Substitutions in an antibody Fv against D-alanine--poly(phosphoribitol) ligase subunit 2

The target, D-alanine--poly(phosphoribitol) ligase subunit 2 from Alphaproteobacteria: MTNYVQWLKGWFAERAPEIKLAPEENFFEQGAIDSFGVIELIEEIEENYSIRFSNEDFQDRRFSSIKGLGELLAEKSQP

The starting Fv: VH: EVQLVESGGGLVQPGGSLRLSCAASGYSFMIYHANWVRQAPGKGLEWMGWIQSGFDETIYADSVKGRFTFSLDTSKSTAYLQMNSLRAEDTAVYYCARQRGGAIFGYWGQGTLVTVSS VL: DIQMTQSPSSLSASVGDRVTITCKASQNIGSSLAWYQQKPGKAPKALIYSTSNRASGVPYRFSGSGSGTDFTLTISSLQPEDFATYYCQQSYSKLFTFGQGTKVEIK

Here is the predicted structure of the unmutated complex.
Amino acid sequence: MTNYVQWLKGWFAERAPEIKLAPEENFFEQGAIDSFGVIELIEEIEENYSIRFSNEDFQDRRFSSIKGLGELLAEKSQP
Amino acid sequence: EVQLVESGGGLVQPGGSLRLSCAASGYSFMIYHANWVRQAPGKGLEWMGWIQSGFDETIYADSVKGRFTFSLDTSKSTAYLQMNSLRAEDTAVYYCARQRGGAIFGYWGQGTLVTVSS
Amino acid sequence: DIQMTQSPSSLSASVGDRVTITCKASQNIGSSLAWYQQKPGKAPKALIYSTSNRASGVPYRFSGSGSGTDFTLTISSLQPEDFATYYCQQSYSKLFTFGQGTKVEIK
């Protein structure tokens, strides 16, 4: 079982340690990541987990929170 | 392999206009910053600004604000640079560049020369 | 704007020498600094990002260090193919800026 939420929590804690980010909070609105950070995050996820993002994934409302993105990643990893 | 190819450079008179293109191949990422960087002959690198897909954000360096316009055609993975009211000091090689991981300018094109001269 | 000042402007060195180039920012930029190599007639190539991370395919003789306002690119054993101009660049601000460049000439 892959714990995407725990991995994402670690990623944000390392890059934005000054921001108290709850898993359901919108990390764009909280200022925890910008558009450059999104590209870095996506590329790390695709490399580490062999997952491919699409335009529809980026437009998914779940893309904006640790909890939501974790759910999206779990869906993309299922057979 | 990711490649960026600039085109549209050439000789133009002062006050004229020119449009440059930056076409990407081997790069299918839907979110990116297309950066423009220029280099006058014998001089250093000058960042001119970027346009971002996805969040519709554009930033211009002060030296080009008002005269230059960035745009994207995301369906063709192509960025455009519209240059108006060209001056002799705009003579340079114009590069496009894109982020690769943590490197803001991780992919570069080979550049296209713009010469502004009477 | 954040000004990036490199030193020296140019240097000559022999193959095998240790070469050090410095870059100073006009304000604290944390670790948001990159280094680029540009050979004559070619586009720049990323060497180092986030102060000390080597870009893909960059030889281990290239290393970066520093933080805050003072940063260093080191070439531990200069090779003939390292003849180039080197630029630092900050990404702390969305208004990116480059240093003015350091030309490295091989004796």

The site was largely helical, with hydrophobic residues such as Phe28, Phe36, Ile39 and Phe58 lying among polar ones such as Ser35, Glu43 and Asn55. Binder residues carry H: for the heavy chain or L: for the light chain, and target residues have no prefix. Numbering runs sequentially along each chain and follows no antibody scheme.

All structures and outcomes here were computed, and none was confirmed by experiment. Each variant was built from and compared with the parent, meaning the best design up to that point.

1. H:Q99N was predicted to be harmful. In the parent, H:Gln99 of CDR-H3 hydrogen-bonded to the backbone of Phe36 and lay against Phe36 and Ile39. Asparagine keeps the amide but is one methylene shorter, so it may have been poorly placed for those contacts. The variant could not be positioned reliably on the target.

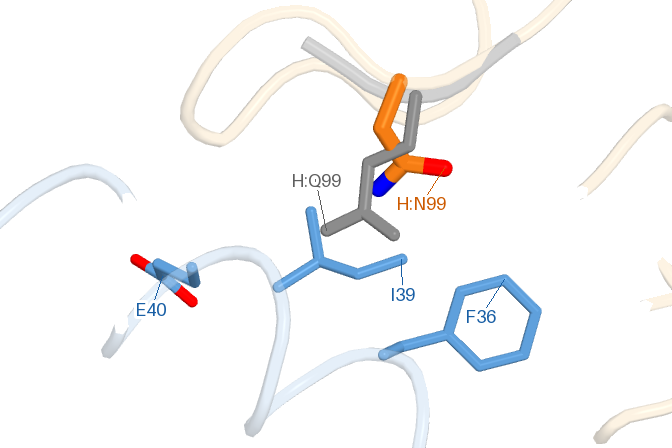
H:Q99N, overlaid on the parent's pose near Phe36, Ile39 and Glu40, with the old side chain in gray, the new one in orange and target residues in blue. In every panel, a dashed line is a polar contact in that particular model; the text goes by what most predictions agree on, which may be fewer bonds.

2. With H:F55H/H:R100S/L:K94V, predicted affinity decreased sharply. H:Phe55 of CDR-H2 had rested on Phe28, Ser35 and Phe58, a mostly aromatic patch that may suit a polar histidine less well. H:Arg100 had only grazed Glu43, as L:Lys94 had Asp34, but replacing them removed positive charge near acidic residues. No dependable pose emerged, and the three effects could not be separated.

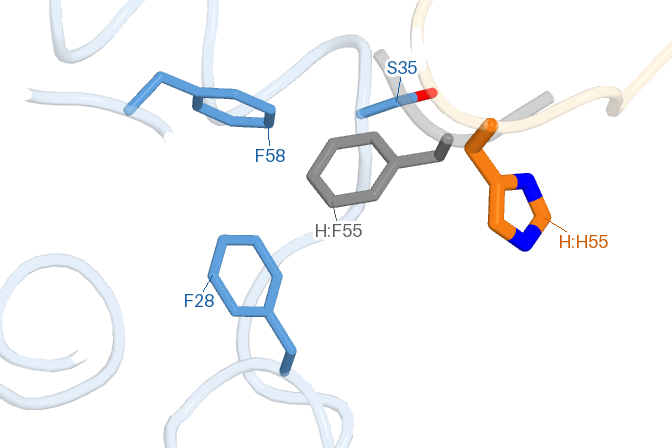
H:F55H, overlaid on the parent's pose beside Phe28, Ser35 and Phe58.

3. H:R100W alone was expected to give a much weaker binder. The binding mode became uncertain, a larger effect than the arginine's faint contact with Glu43 could explain. Its charge may have complemented the acidic surface, or it may have supported the shape of CDR-H3.

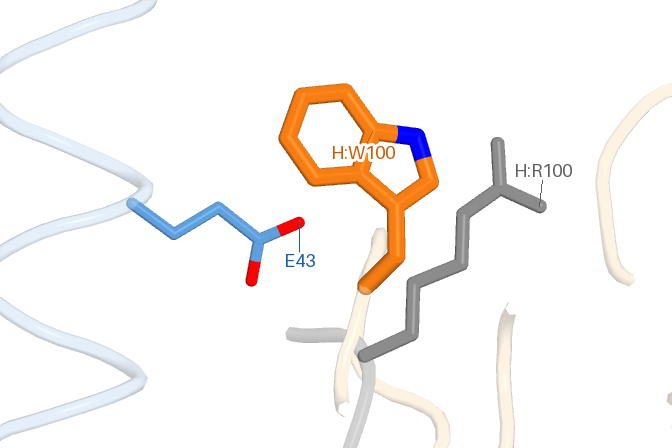
H:R100W near Glu43.

4. The modelled interface deteriorated severely with H:F55L/H:Q99P/H:R100S, and the variant had no trustworthy pose. Leucine removed the ring that had met Phe28 and Phe58, proline could not supply the side-chain hydrogen bond to Phe36, and serine removed the charge near Glu43. Any of these could have contributed.

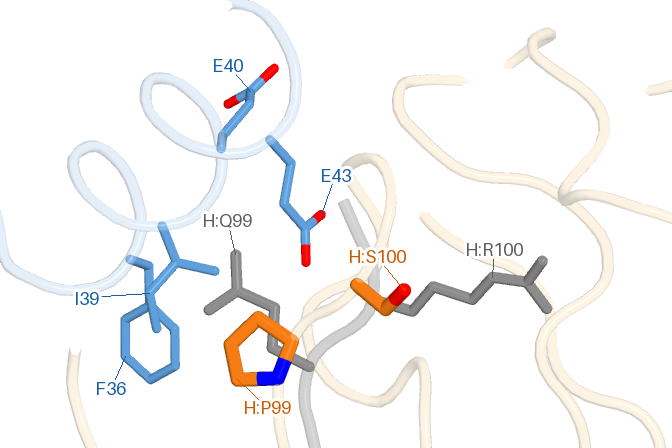
H:Q99P/H:R100S with Phe36, Ile39, Glu40 and Glu43.

5. L:F96Y lowered predicted affinity. L:Phe96 of CDR-L3 had packed against Phe36, which H:His33, H:Trp50 and H:Ile104 also surrounded. Tyrosine adds only a hydroxyl, but burying that group without a hydrogen-bond partner is costly. This remained an inference, since the variant's placement was uncertain.

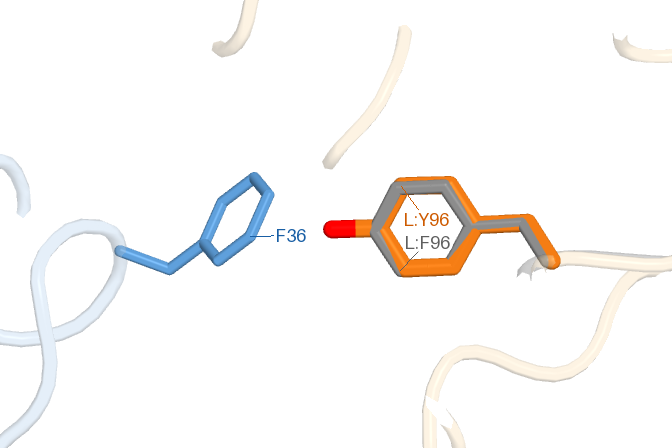
L:F96Y, overlaid on the parent's pose next to Phe36.

6. H:M30L/H:R100P was predicted to be very harmful. H:Met30 of CDR-H1 had lain against Ser54 and Asn55, and no reliable pose showed what leucine did there. Leucine is a conservative replacement, whereas proline both removes the arginine's charge and restricts the backbone. Position 100 was therefore the likelier cause, though this pair did not isolate it.

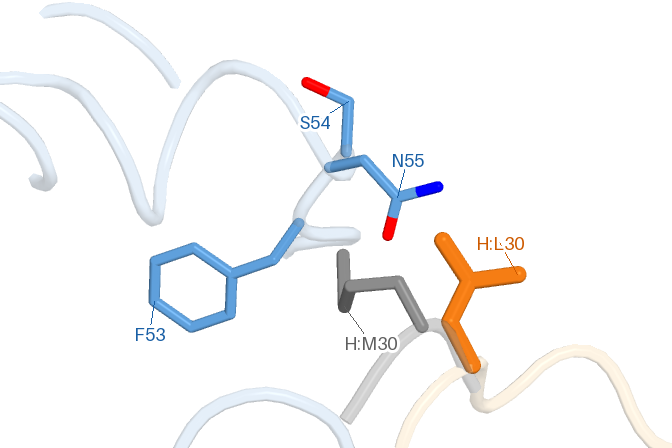
H:M30L near Phe53, Ser54 and Asn55.

7. The H:Y32R/H:G102I variant was expected to be a weaker binder. Both original residues had been peripheral, H:Tyr32 brushing Ile39 and H:Gly102 brushing Glu40. A charge near hydrophobic Ile39, or a branched side chain in place of a flexible glycine, could have been unfavorable, but the pose was too uncertain to tell.

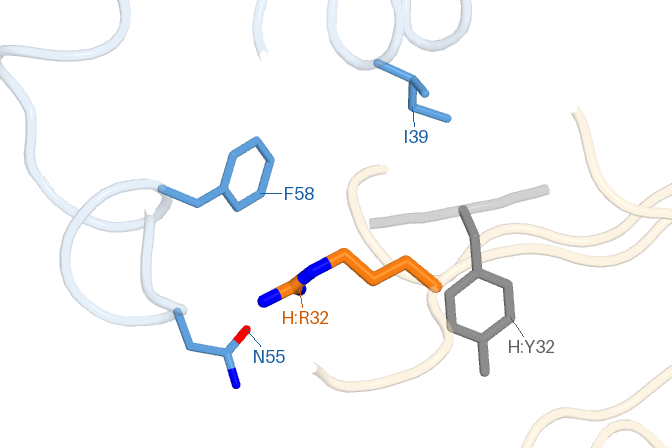
H:Y32R, overlaid on the parent's pose with Ile39, Asn55 and Phe58.

8. Predicted affinity decreased with H:G102E/L:K94R. The new H:Glu102 packed against Glu40, where glycine had hardly made contact, and so brought like charges together. L:Arg94 kept the lysine's charge and its marginal contact with Asp34. Repulsion from Glu40 was a plausible cause, as was the loss of glycine's backbone freedom.

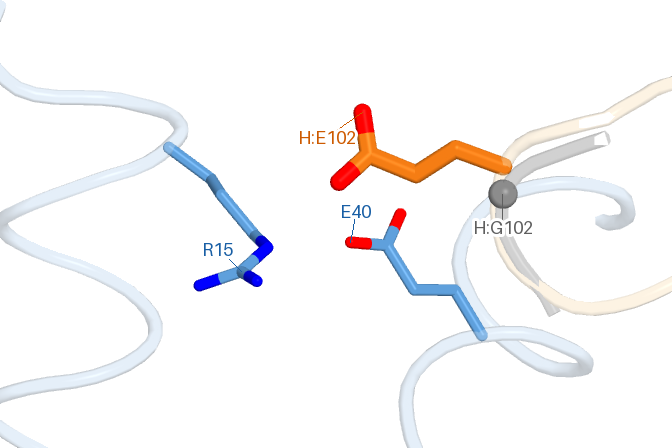
H:G102E with Arg15 and Glu40.

9. H:G54F improved the modelled interface greatly. Glycine at this CDR-H2 position had scarcely reached Phe58, whereas phenylalanine packed against Phe28, Phe58 and Phe63. The ring probably filled vacant space in this aromatic cluster and buried more nonpolar surface. CDR-H1 also adjusted: H:Ser28 gained a hydrogen bond to the Phe53 backbone and contact with Phe58, H:Met30 reached Gln59, and H:Phe29 lost its packing on Ile42. This variant became the parent.

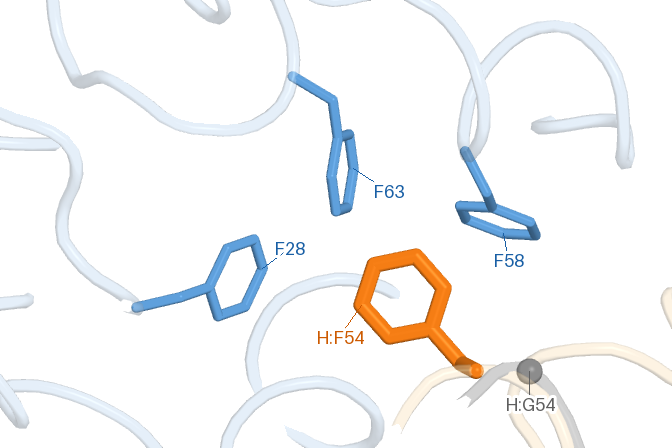
H:G54F among Phe28, Phe58 and Phe63.

10. H:I31Q/H:R100L was expected to bind far more weakly. H:Ile31 had sat against Val38, Ile42 and Phe58, a nonpolar surface with little to offer a glutamine amide. The charge near Glu43 was also removed again. With no reliable pose and both residues changed, the loss could not be assigned to either.

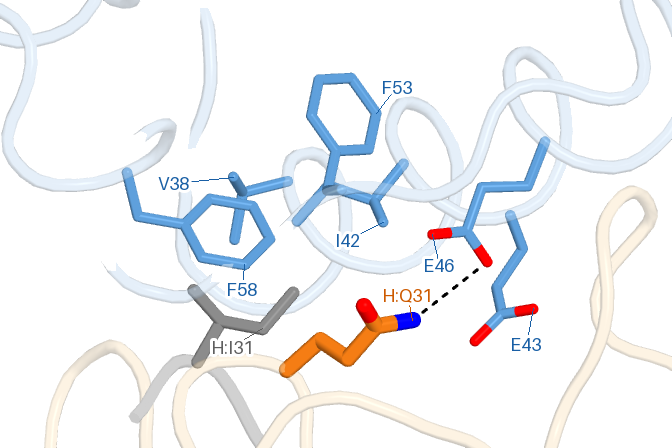
H:I31Q with Val38, Ile42, Glu43, Glu46, Phe53 and Phe58.

11. Predicted affinity increased with H:S28P/H:M30L. H:Pro28 gave up the serine's hydrogen bond to the Phe53 backbone, but kept contact with Phe58 and added Ser54. H:Leu30 stayed against Asn55 and Gln59, lost the methionine's contact with Phe58, and formed a backbone hydrogen bond to Asn55. Proline may have stiffened CDR-H1 in a favorable shape, although neither substitution was tested alone. Both were carried forward.

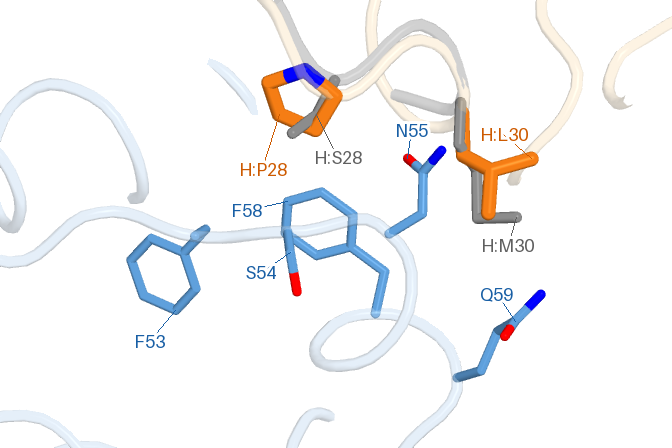
H:S28P/H:M30L beside Phe53, Ser54, Asn55, Phe58 and Gln59.

12. H:Q99S was predicted to be harmless, though no better than the parent, which was kept. By now H:Gln99 packed only on Ile39 and no longer hydrogen-bonded to Phe36, which may explain why shortening it was tolerated here but not in variant 1. Serine made little contact with Ile39. Elsewhere, H:Tyr32 gained packing on Glu43 while H:Phe55 lost it on Val38.

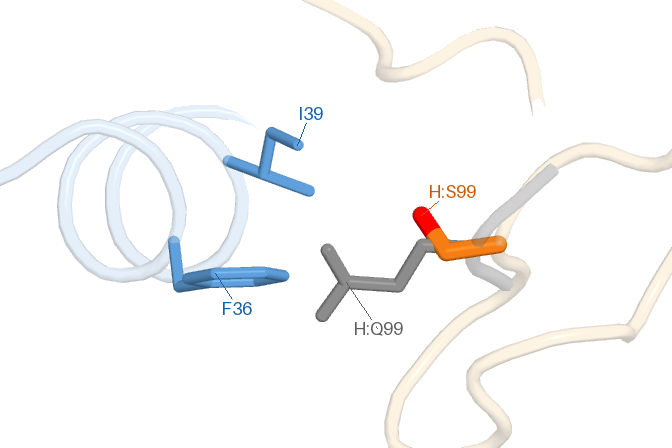
H:Q99S near Phe36 and Ile39.

13. H:I31V left predicted affinity essentially unchanged and was not adopted. The smaller valine still met Val38 and Phe58 but fell short of Ile42, which H:Tyr32 contacted instead, perhaps compensating. The contacts of H:Gln99 with Ile39 and H:Ile104 with Phe36 also disappeared without evident net cost.

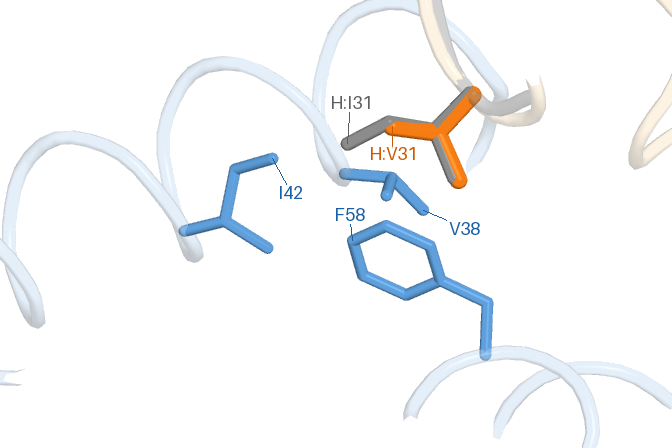
H:I31V with Val38, Ile42 and Phe58.

14. With H:E57W, the modelled interface deteriorated markedly. In the parent, H:Glu57 of CDR-H2 hydrogen-bonded to Ser35, and tryptophan merely leaned against that residue. A carboxylate is a good acceptor for a serine hydroxyl, and nonpolar contact apparently could not replace it. H:Gln99 and H:Ile104 lost the same contacts as in variant 13, so those losses were unlikely to be the main cause.

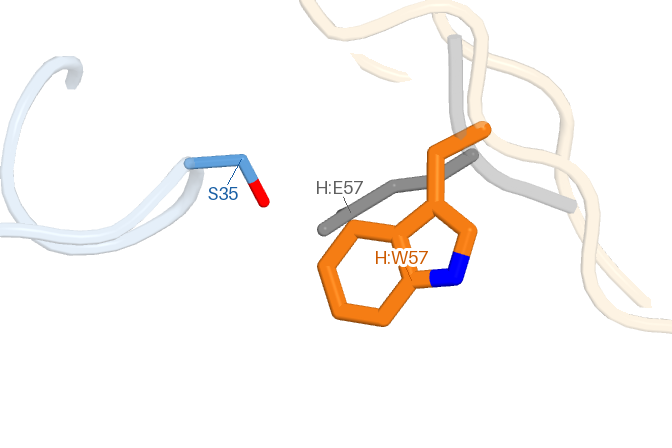
H:E57W beside Ser35.

15. H:Q52V/H:Q99S/L:F96W was expected to make a stronger binder. H:Gln52 had only skimmed Ser35, and valine made no consistent target contact. H:Ser99 again barely reached Ile39, while L:Trp96 maintained the packing on Phe36 with a larger ring system. A salt bridge from H:Arg98 to Glu43 was lost, as was the contact of H:Ile104 with Phe36. Since H:Q99S alone had been neutral, the gain probably involved one or both of the others, perhaps through better coverage of Phe36. All three entered the parent.

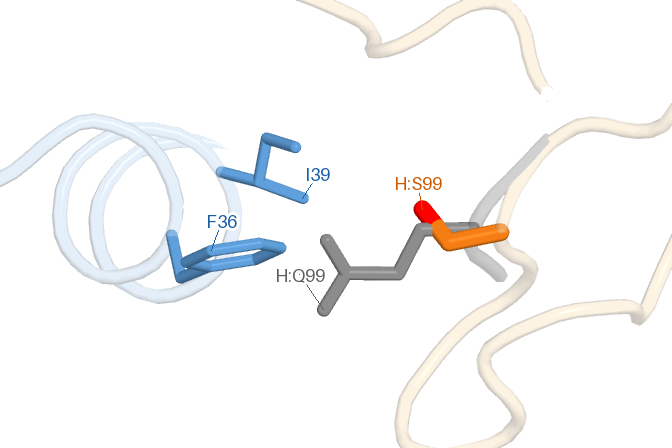
H:Q99S, one substitution of this variant, near Phe36 and Ile39.

16. H:E57Y caused a large decrease in predicted affinity. Despite its hydroxyl, tyrosine did not reproduce the glutamate's hydrogen bond to Ser35 and held no steady contact with the target. Together with the tryptophan result, this suggested that the position needed a well-placed acceptor or a negative charge, and that a bulky aromatic was a poor fit.

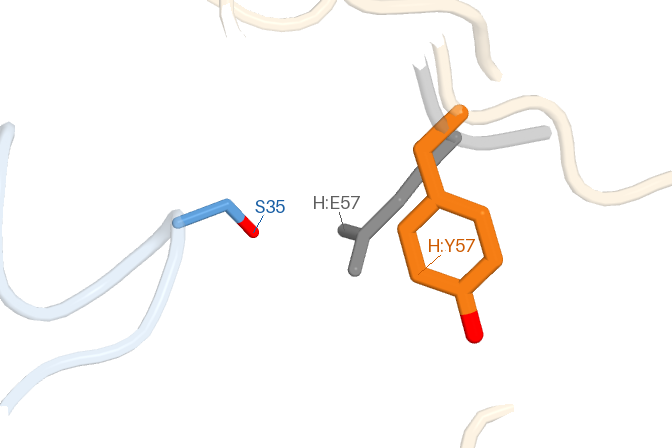
H:E57Y near Ser35.

The best design was variant 15, which carried H:S28P/H:M30L/H:Q52V/H:G54F/H:Q99S/L:F96W. It had a confidently modelled interface and was expected to be a much stronger binder than the starting Fv.

Its sequence was: VH: EVQLVESGGGLVQPGGSLRLSCAASGYPFLIYHANWVRQAPGKGLEWMGWIVSFFDETIYADSVKGRFTFSLDTSKSTAYLQMNSLRAEDTAVYYCARSRGGAIFGYWGQGTLVTVSS VL: DIQMTQSPSSLSASVGDRVTITCKASQNIGSSLAWYQQKPGKAPKALIYSTSNRASGVPYRFSGSGSGTDFTLTISSLQPEDFATYYCQQSYSKLWTFGQGTKVEIK

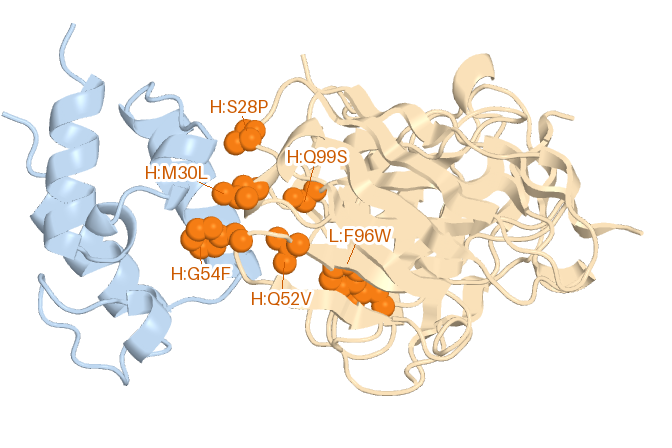
The final complex, with the target in pale blue, the binder in pale orange and side chains that differ from the start as orange spheres.

The predictions favored covering this target's hydrophobic surface while keeping partners for its polar groups. The clearest gain came from H:Phe54 against Phe28, Phe58 and Phe63, with H:Phe55 alongside. A branched nonpolar residue, isoleucine or valine, suited position H:31 over Val38 and Phe58, and the H:Pro28/H:Leu30 pair suited the stretch from Ser54 to Gln59. Phe36 was held by the rings of H:His33, H:Trp50 and L:Trp96. The polar anchors were H:Glu57 and H:His33 at Ser35, H:Tyr32 at Glu43, and the CDR-H1 backbone at Asn55.

The predictions also favored retaining H:Arg100, since every variant that replaced it fared far worse, although only tryptophan was tested alone. They argued against bulky aromatics at H:57, tyrosine at L:96 and, more tentatively, glutamine at H:31 or a side chain at H:102, particularly an acidic one facing Glu40.